A minibinder against bacterial polynucleotide kinase

A tryptophan is the most distinctive residue of this site on bacterial polynucleotide kinase, its broad aromatic ring set on a helix among charged and polar neighbours. The binder is a small helical protein, and each candidate is made by editing the incumbent, the best design so far. All structures and changes in binding described here come from computation, and none has been observed experimentally.

Target sequence: MNKTIFVDIDGTIFKQKANLSDVFNEDLEILPGVKEAFDSWNWKGYRIIITTGRKESTREATERSLKSAGLFWDHLLMGLDAGGQRIVINDHNPHYPANKTARSFEVGRDEGFGEDLINV

Starting binder sequence: MEEREVEELLEALARGELDPGERREVAFRIISILSKYLGPPPPRFVERVAALAASDTEEGAEDLLFLLQRSFEEAKYVARRRAR

Modelled complex:
């Protein structure tokens, strides 16, 4: 089944940093399971949309960090509110009432991904 | 897995000397090898690879190489788990 993944950066892909300038000048620690998940998702043909509260002005630095970490993604959506909810609204097909069209996962900050996300 | 063959095919892509048809053939050969470990890729993955192979931009060529390198790493990971 084709899927679109929305995935956050700080605390989710990379270990959460205390200092905003860390975006530009430090090696970012990729969290466990994240690289494996991206590789699995890409082979499955899932679209990967990275969503972040980081500002658009940091786009180039952010993309360099993601590529340096060995990740391949489709779109980077920046400038979202930090600390706000991410709410997904999708339509339901009444001919297939058991099919879920919106799913959500909340990971612990800096914990990385388990098999449930790698194999989604 | 034919790891040496995949490495050579990736090197051929990295040299940047292939025309779009050659890039497509090399990319599909890589996919064929990797699918023995990862299972057949869905049409969407194949279409993405074909589109990148057809791209006449430096970005498209880099993206094709990067995507296939990551797929190779996943296949090696799967192959090593089978060997244990």
């Amino acid at each position: 089944m084709n899927k679109t993944i929305f995935v956050d950066i700080d605390g989710t892909i990379f270990k959460q940093k205390a200092n905003l300038s860390d975006v530009f000048n430090e090696d970012l620690e990729i969290l466990p399971g994240v690289k494996e998940a991206f590789d699995s998702w890409n082979w499955k043909g899932y679209r990967i949309i990275i969503t972040t509260g980081r500002k658009e002005s940091t786009r180039e630095a952010t993309e360099r960090s993601l590529k340096s970490a060995g990740l391949f993604w489709d779109h980077l959506l920046m400038g979202l509110d930090a600390g706000g909810q991410r709410i997904v609204i999708n339509d339901h097909n009444p001919h297939y009432p058991a099919n879920k069209t919106a799913r959500s996962f909340e990971v612990g900050r800096d914990e990385g991904f388990g098999e449930d996300l790698i194999n989604v | 897995m034919e790891e040496r063959e995949v490495e050579e095919l990736l090197e051929a892509l990295a040299r940047g000397e292939l025309d779009p048809g050659e890039r497509r053939e090399v990319a599909f050969r890589i996919i064929s090898i990797l699918s023995k470990y990862l299972g057949p890729p869905p049409p969407r993955f194949v279409e993405r690879v074909a589109a990148l192979a057809a791209s006449d931009t430096e970005e498209g060529a880099e993206d094709l190489l990067f995507l296939l390198q990551r797929s190779f790493e996943e296949a090696k990971y799967v192959a090593r788990r089978r060997a244990r």

The starting design cannot be placed reliably on the target, so its residues have no assignable partners. The first candidate carries R70F, trading a positive charge for an aromatic ring in the binder's fourth helix. It ranks worse. Its placement is also uncertain, leaving no contacts to explain the result.

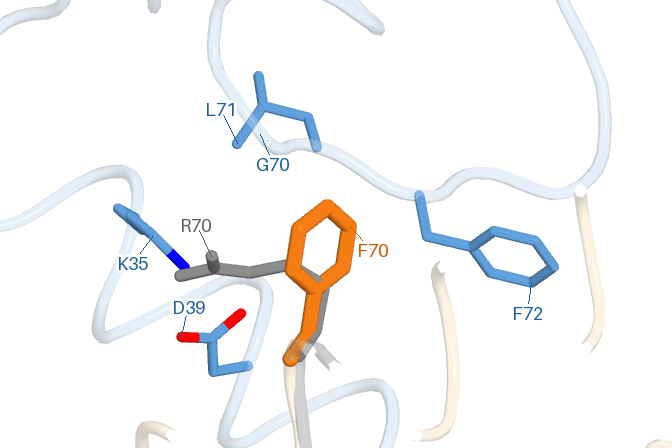
R70F near target K35, D39 and F72, with the old side chain gray, the new one orange and target residues blue. These views use one predicted model apiece and draw its polar contacts as dashes; a bond that most other predictions lack is treated as absent in the text.

F66V shrinks a hydrophobic residue on the same helix, again with no known partner. The calculation disfavors it. The binder still finds no dependable position, and the cause is unclear.

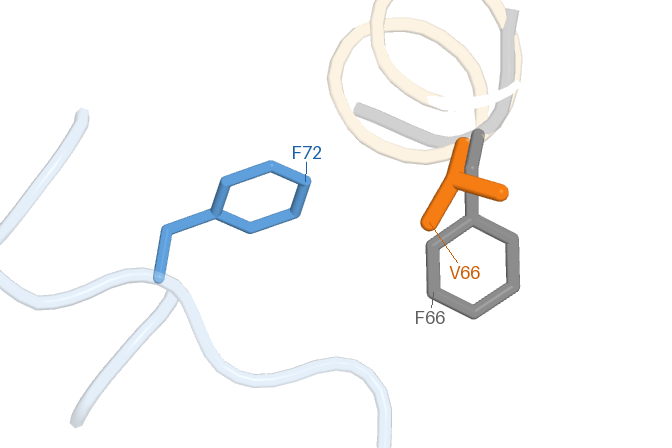
F66V beside target F72, with the old binder laid onto the new pose.

R44K, in the binder's third helix, exchanges an arginine of unknown contacts for another positive residue. This candidate comes out behind in the prediction. It too lacks a settled pose, and the starting design remains the incumbent.

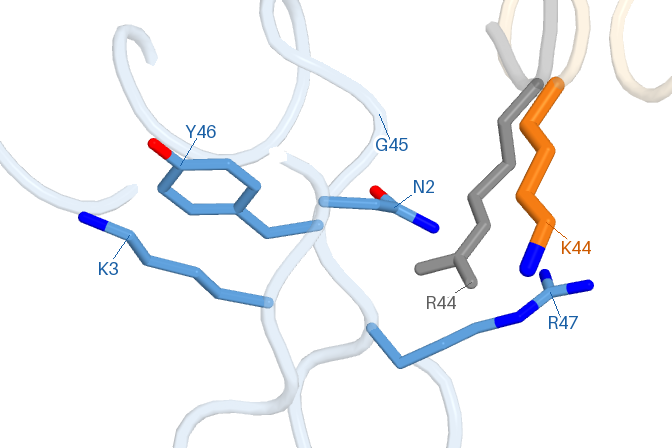
R44K near target G45, Y46 and R47.

E74R and R81K arrive together in the fourth helix, where neither old residue has an assignable contact. The pair ranks better and becomes the incumbent. The binder now has a credible pose, with its R74 against target D39 and its K81 in a salt bridge to target E115. Replacing a negative charge with a positive one plausibly suits this acidic patch, although the contributions of the two edits cannot be separated.

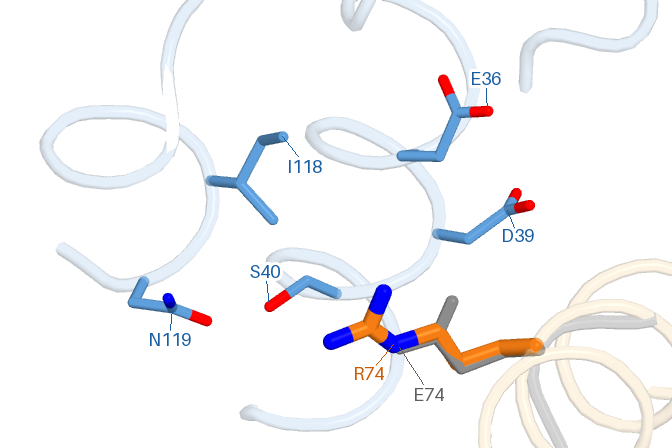
E74R near target E36, D39 and S40.

The next candidate combines L38E and R44D. Binder L38, in the second helix, lies against the tryptophan, target W43, and forms a backbone hydrogen bond with it. Binder R44 touches target N2, G45 and R47 and hydrogen bonds to the G45 backbone. The pair is expected to hurt badly, and the pose becomes unreliable. A carboxylate is probably a poor cover for an aromatic ring, and aspartate lacks arginine's reach and hydrogen bond donors, so either edit could be responsible.

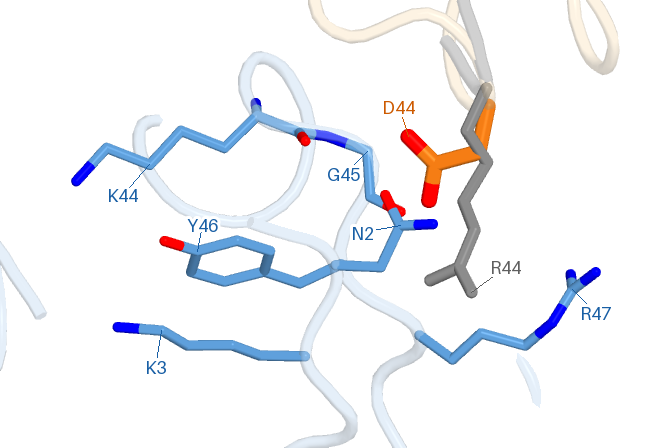
R44D near target N2, G45 and R47, with the variant laid onto the earlier design's pose.

P42Q alters the loop between the binder's second and third helices, where the proline rests against target K44. It ranks far worse. No trustworthy pose remains. The longer side chain may fit this turn poorly, but there are no contacts to confirm that.

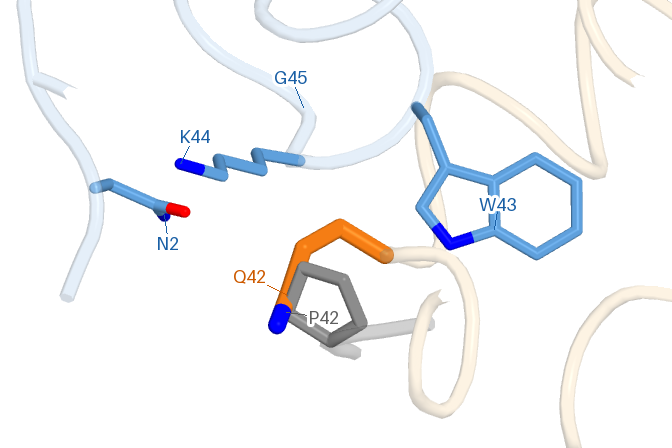
P42Q near target W43, K44 and G45.

I31V shortens a second-helix residue that only grazes target W43. The prediction is essentially unchanged, and the incumbent stays. Valine grazes the ring too, while binder L67 loses contact with target N42. Position 31 seems too peripheral for one methyl group to matter.

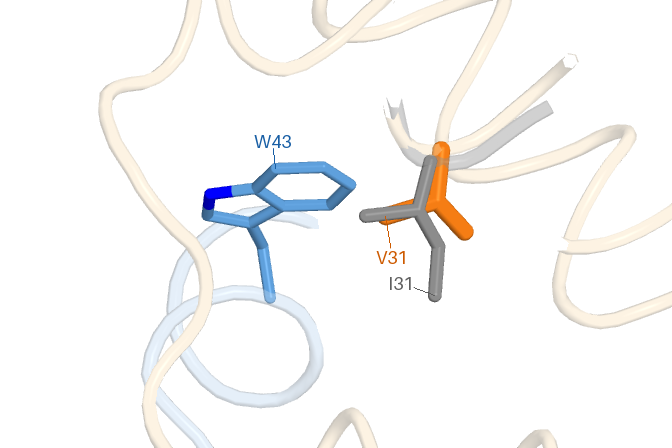
I31V beside target W43.

F66Y adds a hydroxyl to a binder ring that now lies against target K67, G70, L71 and F72. The edit is disfavored by the calculation, and the placement turns uncertain. The hydroxyl may crowd this largely nonpolar spot or be buried without a partner.

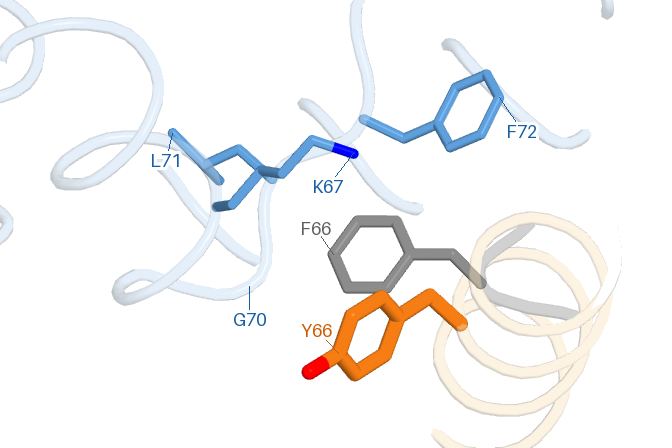
F66Y among target K67, G70, L71 and F72.

P42D puts a short acidic side chain in place of the loop proline that touches target K44. It ranks about level with the incumbent and is not kept. The binder adopts a different pose, with the aspartate against target S40, so the tie says little about how aspartate would suit the original arrangement.

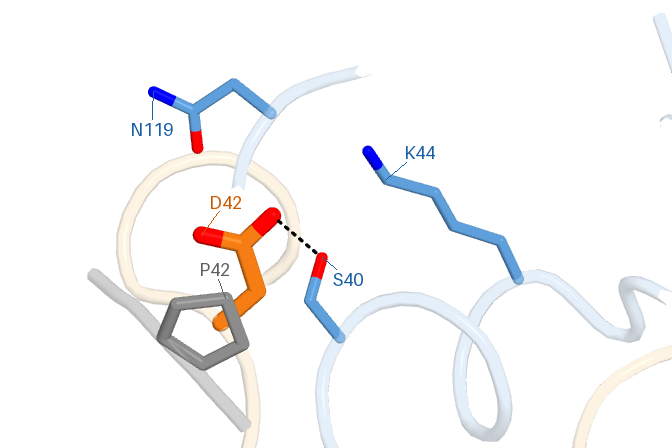
P42D near target S40, K44 and N119, with the old binder laid onto the new pose.

E62D shortens a fourth-helix residue with no persistent target contact. It is expected neither to help nor to hurt, and is set aside. The aspartate likewise has no lasting partner, which probably explains the indifference, though binder R44 loses its packing against target G45.

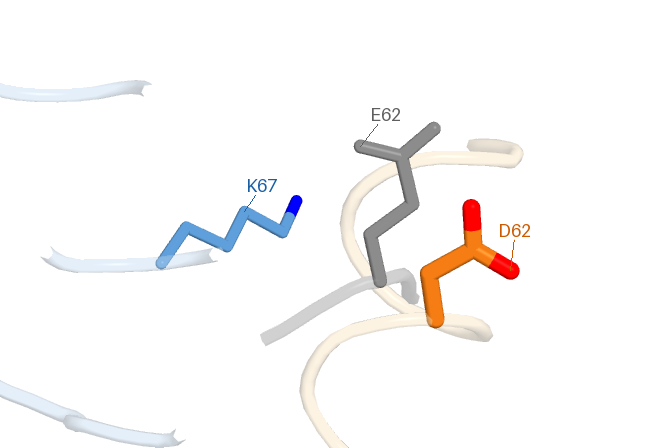
E62D near target K67.

I31M and P41I change two binder neighbours of target W43: the isoleucine that skims it and a loop proline that presses on it. Together they come out behind in the prediction. Both replacements keep those contacts, and binder R48 gains a hydrogen bond to the backbone of target Y46, but binder G39 loses its backbone hydrogen bond to W43. Proline may hold the loop in shape for that bond, although the methionine could share the blame.

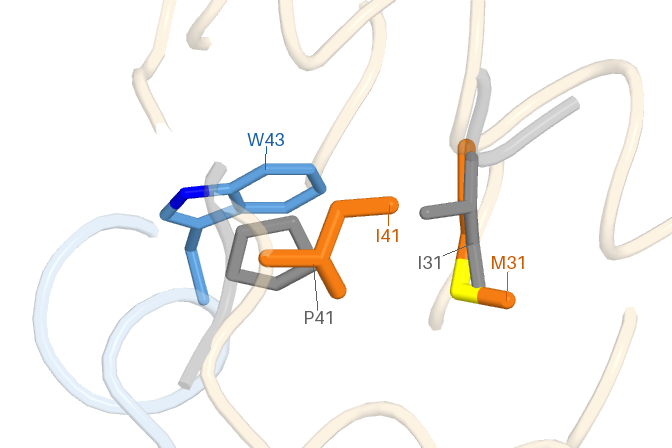
P41I and I31M around target W43.

L34I and K81R are both conservative edits. Binder L34 sits against target W43 from the second helix, and binder K81 pairs with target E115. The candidate ranks worse and has no dependable pose. Isoleucine's branching near the backbone may spoil the fit to the ring, or arginine may suit the salt bridge less well; the pair does not reveal which.

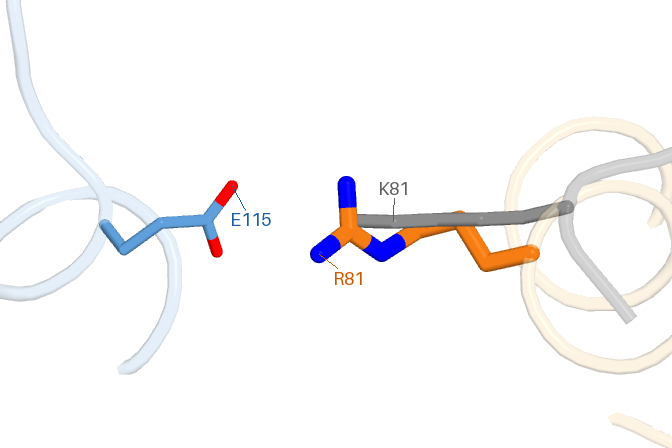
K81R beside target E115.

R74Y replaces the binder arginine lying against target D39. The calculation strongly favors it, and it becomes the incumbent. The tyrosine touches target D39, S40 and W43 and hydrogen bonds to S40, while binder L38 gives up its backbone bond to W43. A broad ring with a polar tip appears to match this helical face better than a flexible cation, so positive charge is not required here.

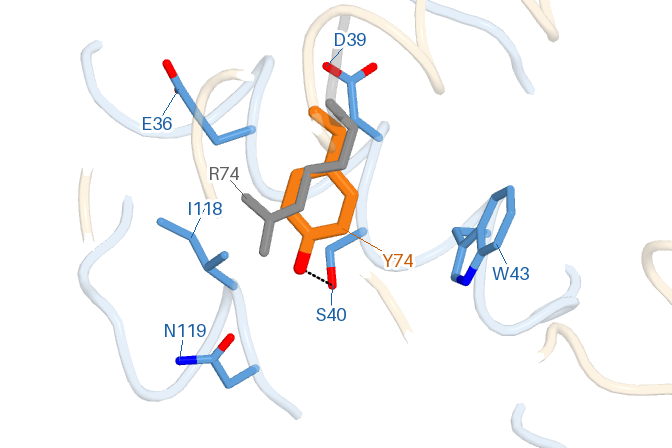
R74Y against target D39, S40 and W43.

R48K edits a third-helix arginine that hydrogen bonds to target N42, touches F72 and forms a salt bridge with D74, while lying close to the target's positive R47. The edit is expected to help and is carried forward. Lysine keeps only the bridge to D74. Relief of repulsion from R47 may outweigh the lost contacts.

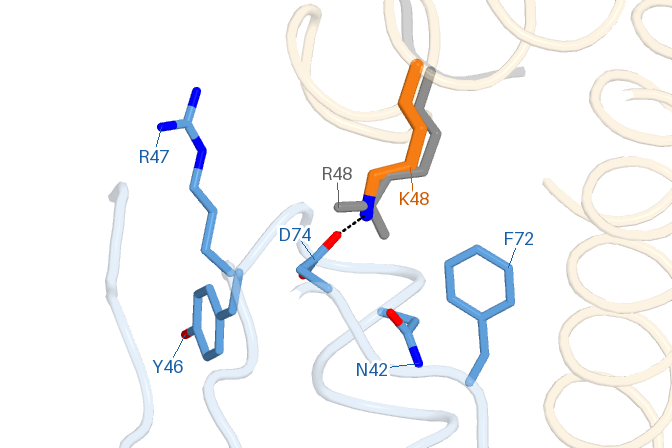
R48K near target N42, R47, F72 and D74.

P42A and F66I come next, at the binder proline beside target K44 and the phenylalanine against target K67, G70, L71 and F72. This candidate comes out ahead in the prediction and takes over as incumbent. Alanine keeps the K44 contact and adds a backbone-to-backbone hydrogen bond with target W43, while isoleucine touches only F72. Binder R44 also shifts: it leaves target N2, packs against G45, moves its hydrogen bond from the G45 backbone to that of Y46, and replaces binder K48 as the partner of target D74. Alanine has the backbone NH that proline lacks, which offers a plausible reason for the gain, but neither edit is tested alone.

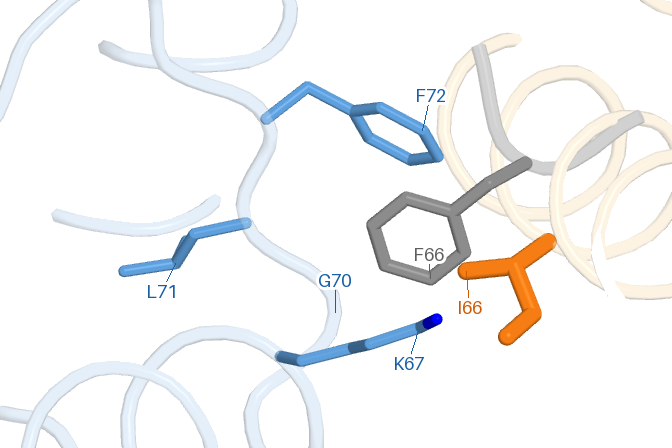
F66I near target K67, G70, L71 and F72.

L38V and K81E shorten the binder leucine on target W43 and reverse the charge paired with target E115. The calculation shows no clear preference, so the incumbent stands. Valine still reaches W43, but the glutamate faces a like charge, and binder Y77 loses its hydrogen bond to E115. Binder Y74 trades its bond to target S40 for renewed packing on W43. Either the E115 contacts matter little or other changes offset their loss.

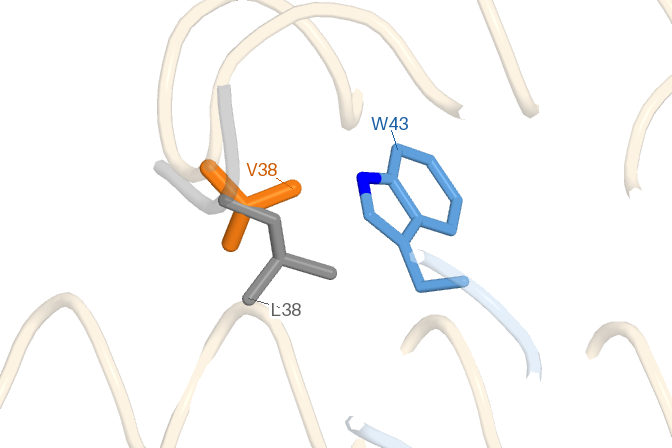
L38V beside target W43.

L38W places a much larger ring where the binder leucine meets target W43. It ranks worse. The two tryptophans do touch, so the contacts alone do not explain the decline, but the space may suit a compact aliphatic group better.

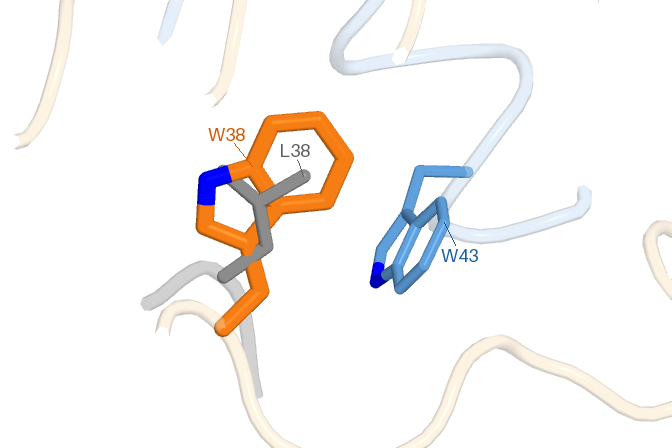
L38W beside target W43.

L38Y and A42F introduce aromatic rings at that same leucine and at the binder alanine that bonds to target W43 and touches K44. The pair falls far behind in the prediction. Tyrosine stays on W43, and phenylalanine keeps the backbone bond while touching target N2, K44 and G45. Excess bulk at either position may strain the fit despite the added contacts.

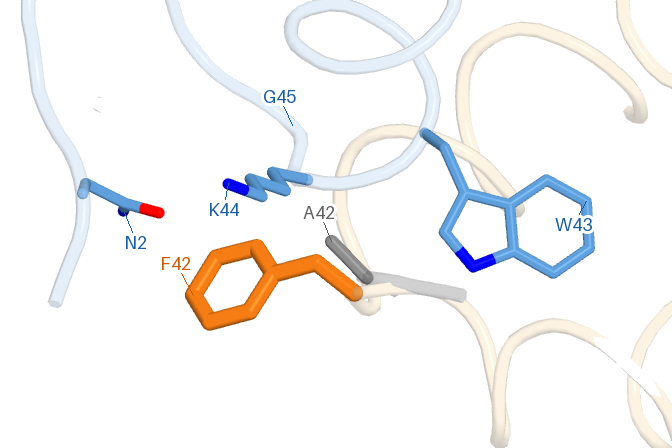
A42F near target N2, W43, K44 and G45.

The best design overall is therefore the incumbent formed by P42A and F66I. Relative to the start it carries P42A, R48K, F66I, E74Y and R81K. It ranks far better than the starting design, and its interface is predicted with confidence.

Final binder sequence: MEEREVEELLEALARGELDPGERREVAFRIISILSKYLGPPAPRFVEKVAALAASDTEEGAEDLLILLQRSFEYAKYVARKRAR

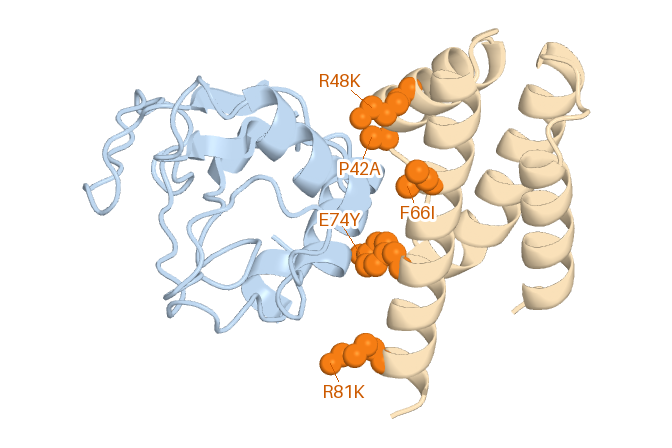
The whole final complex, with the target pale blue, the binder pale orange and side chains that differ from the start as orange spheres.

The predictions favor a binder that surrounds target W43 with closely fitting, mostly nonpolar side chains, here L34, L38, P41, F45 and S71, and offers it backbone hydrogen bonds from G39 and a small residue at 42. The clearest gain from a single edit comes from tyrosine at binder position 74, lying across target D39 and S40. Target F72 is covered by the aliphatic I66 and L67 and by D63.

Around this core, the favored design pairs binder R44 with target D74, binder R70 with target D39, and binder E59 and D63 with target K67. Lysine is preferred to arginine at binder position 48, near target R47. Binder Y77 and K81 reach target E115, though those contacts may be dispensable. The calculation argues against large aromatic residues at binder position 38, glutamine at 42 and tyrosine at 66. On the weaker evidence of paired edits, it also discourages acidic residues at 38 and 44, phenylalanine at 42, and isoleucine in place of L34 or P41.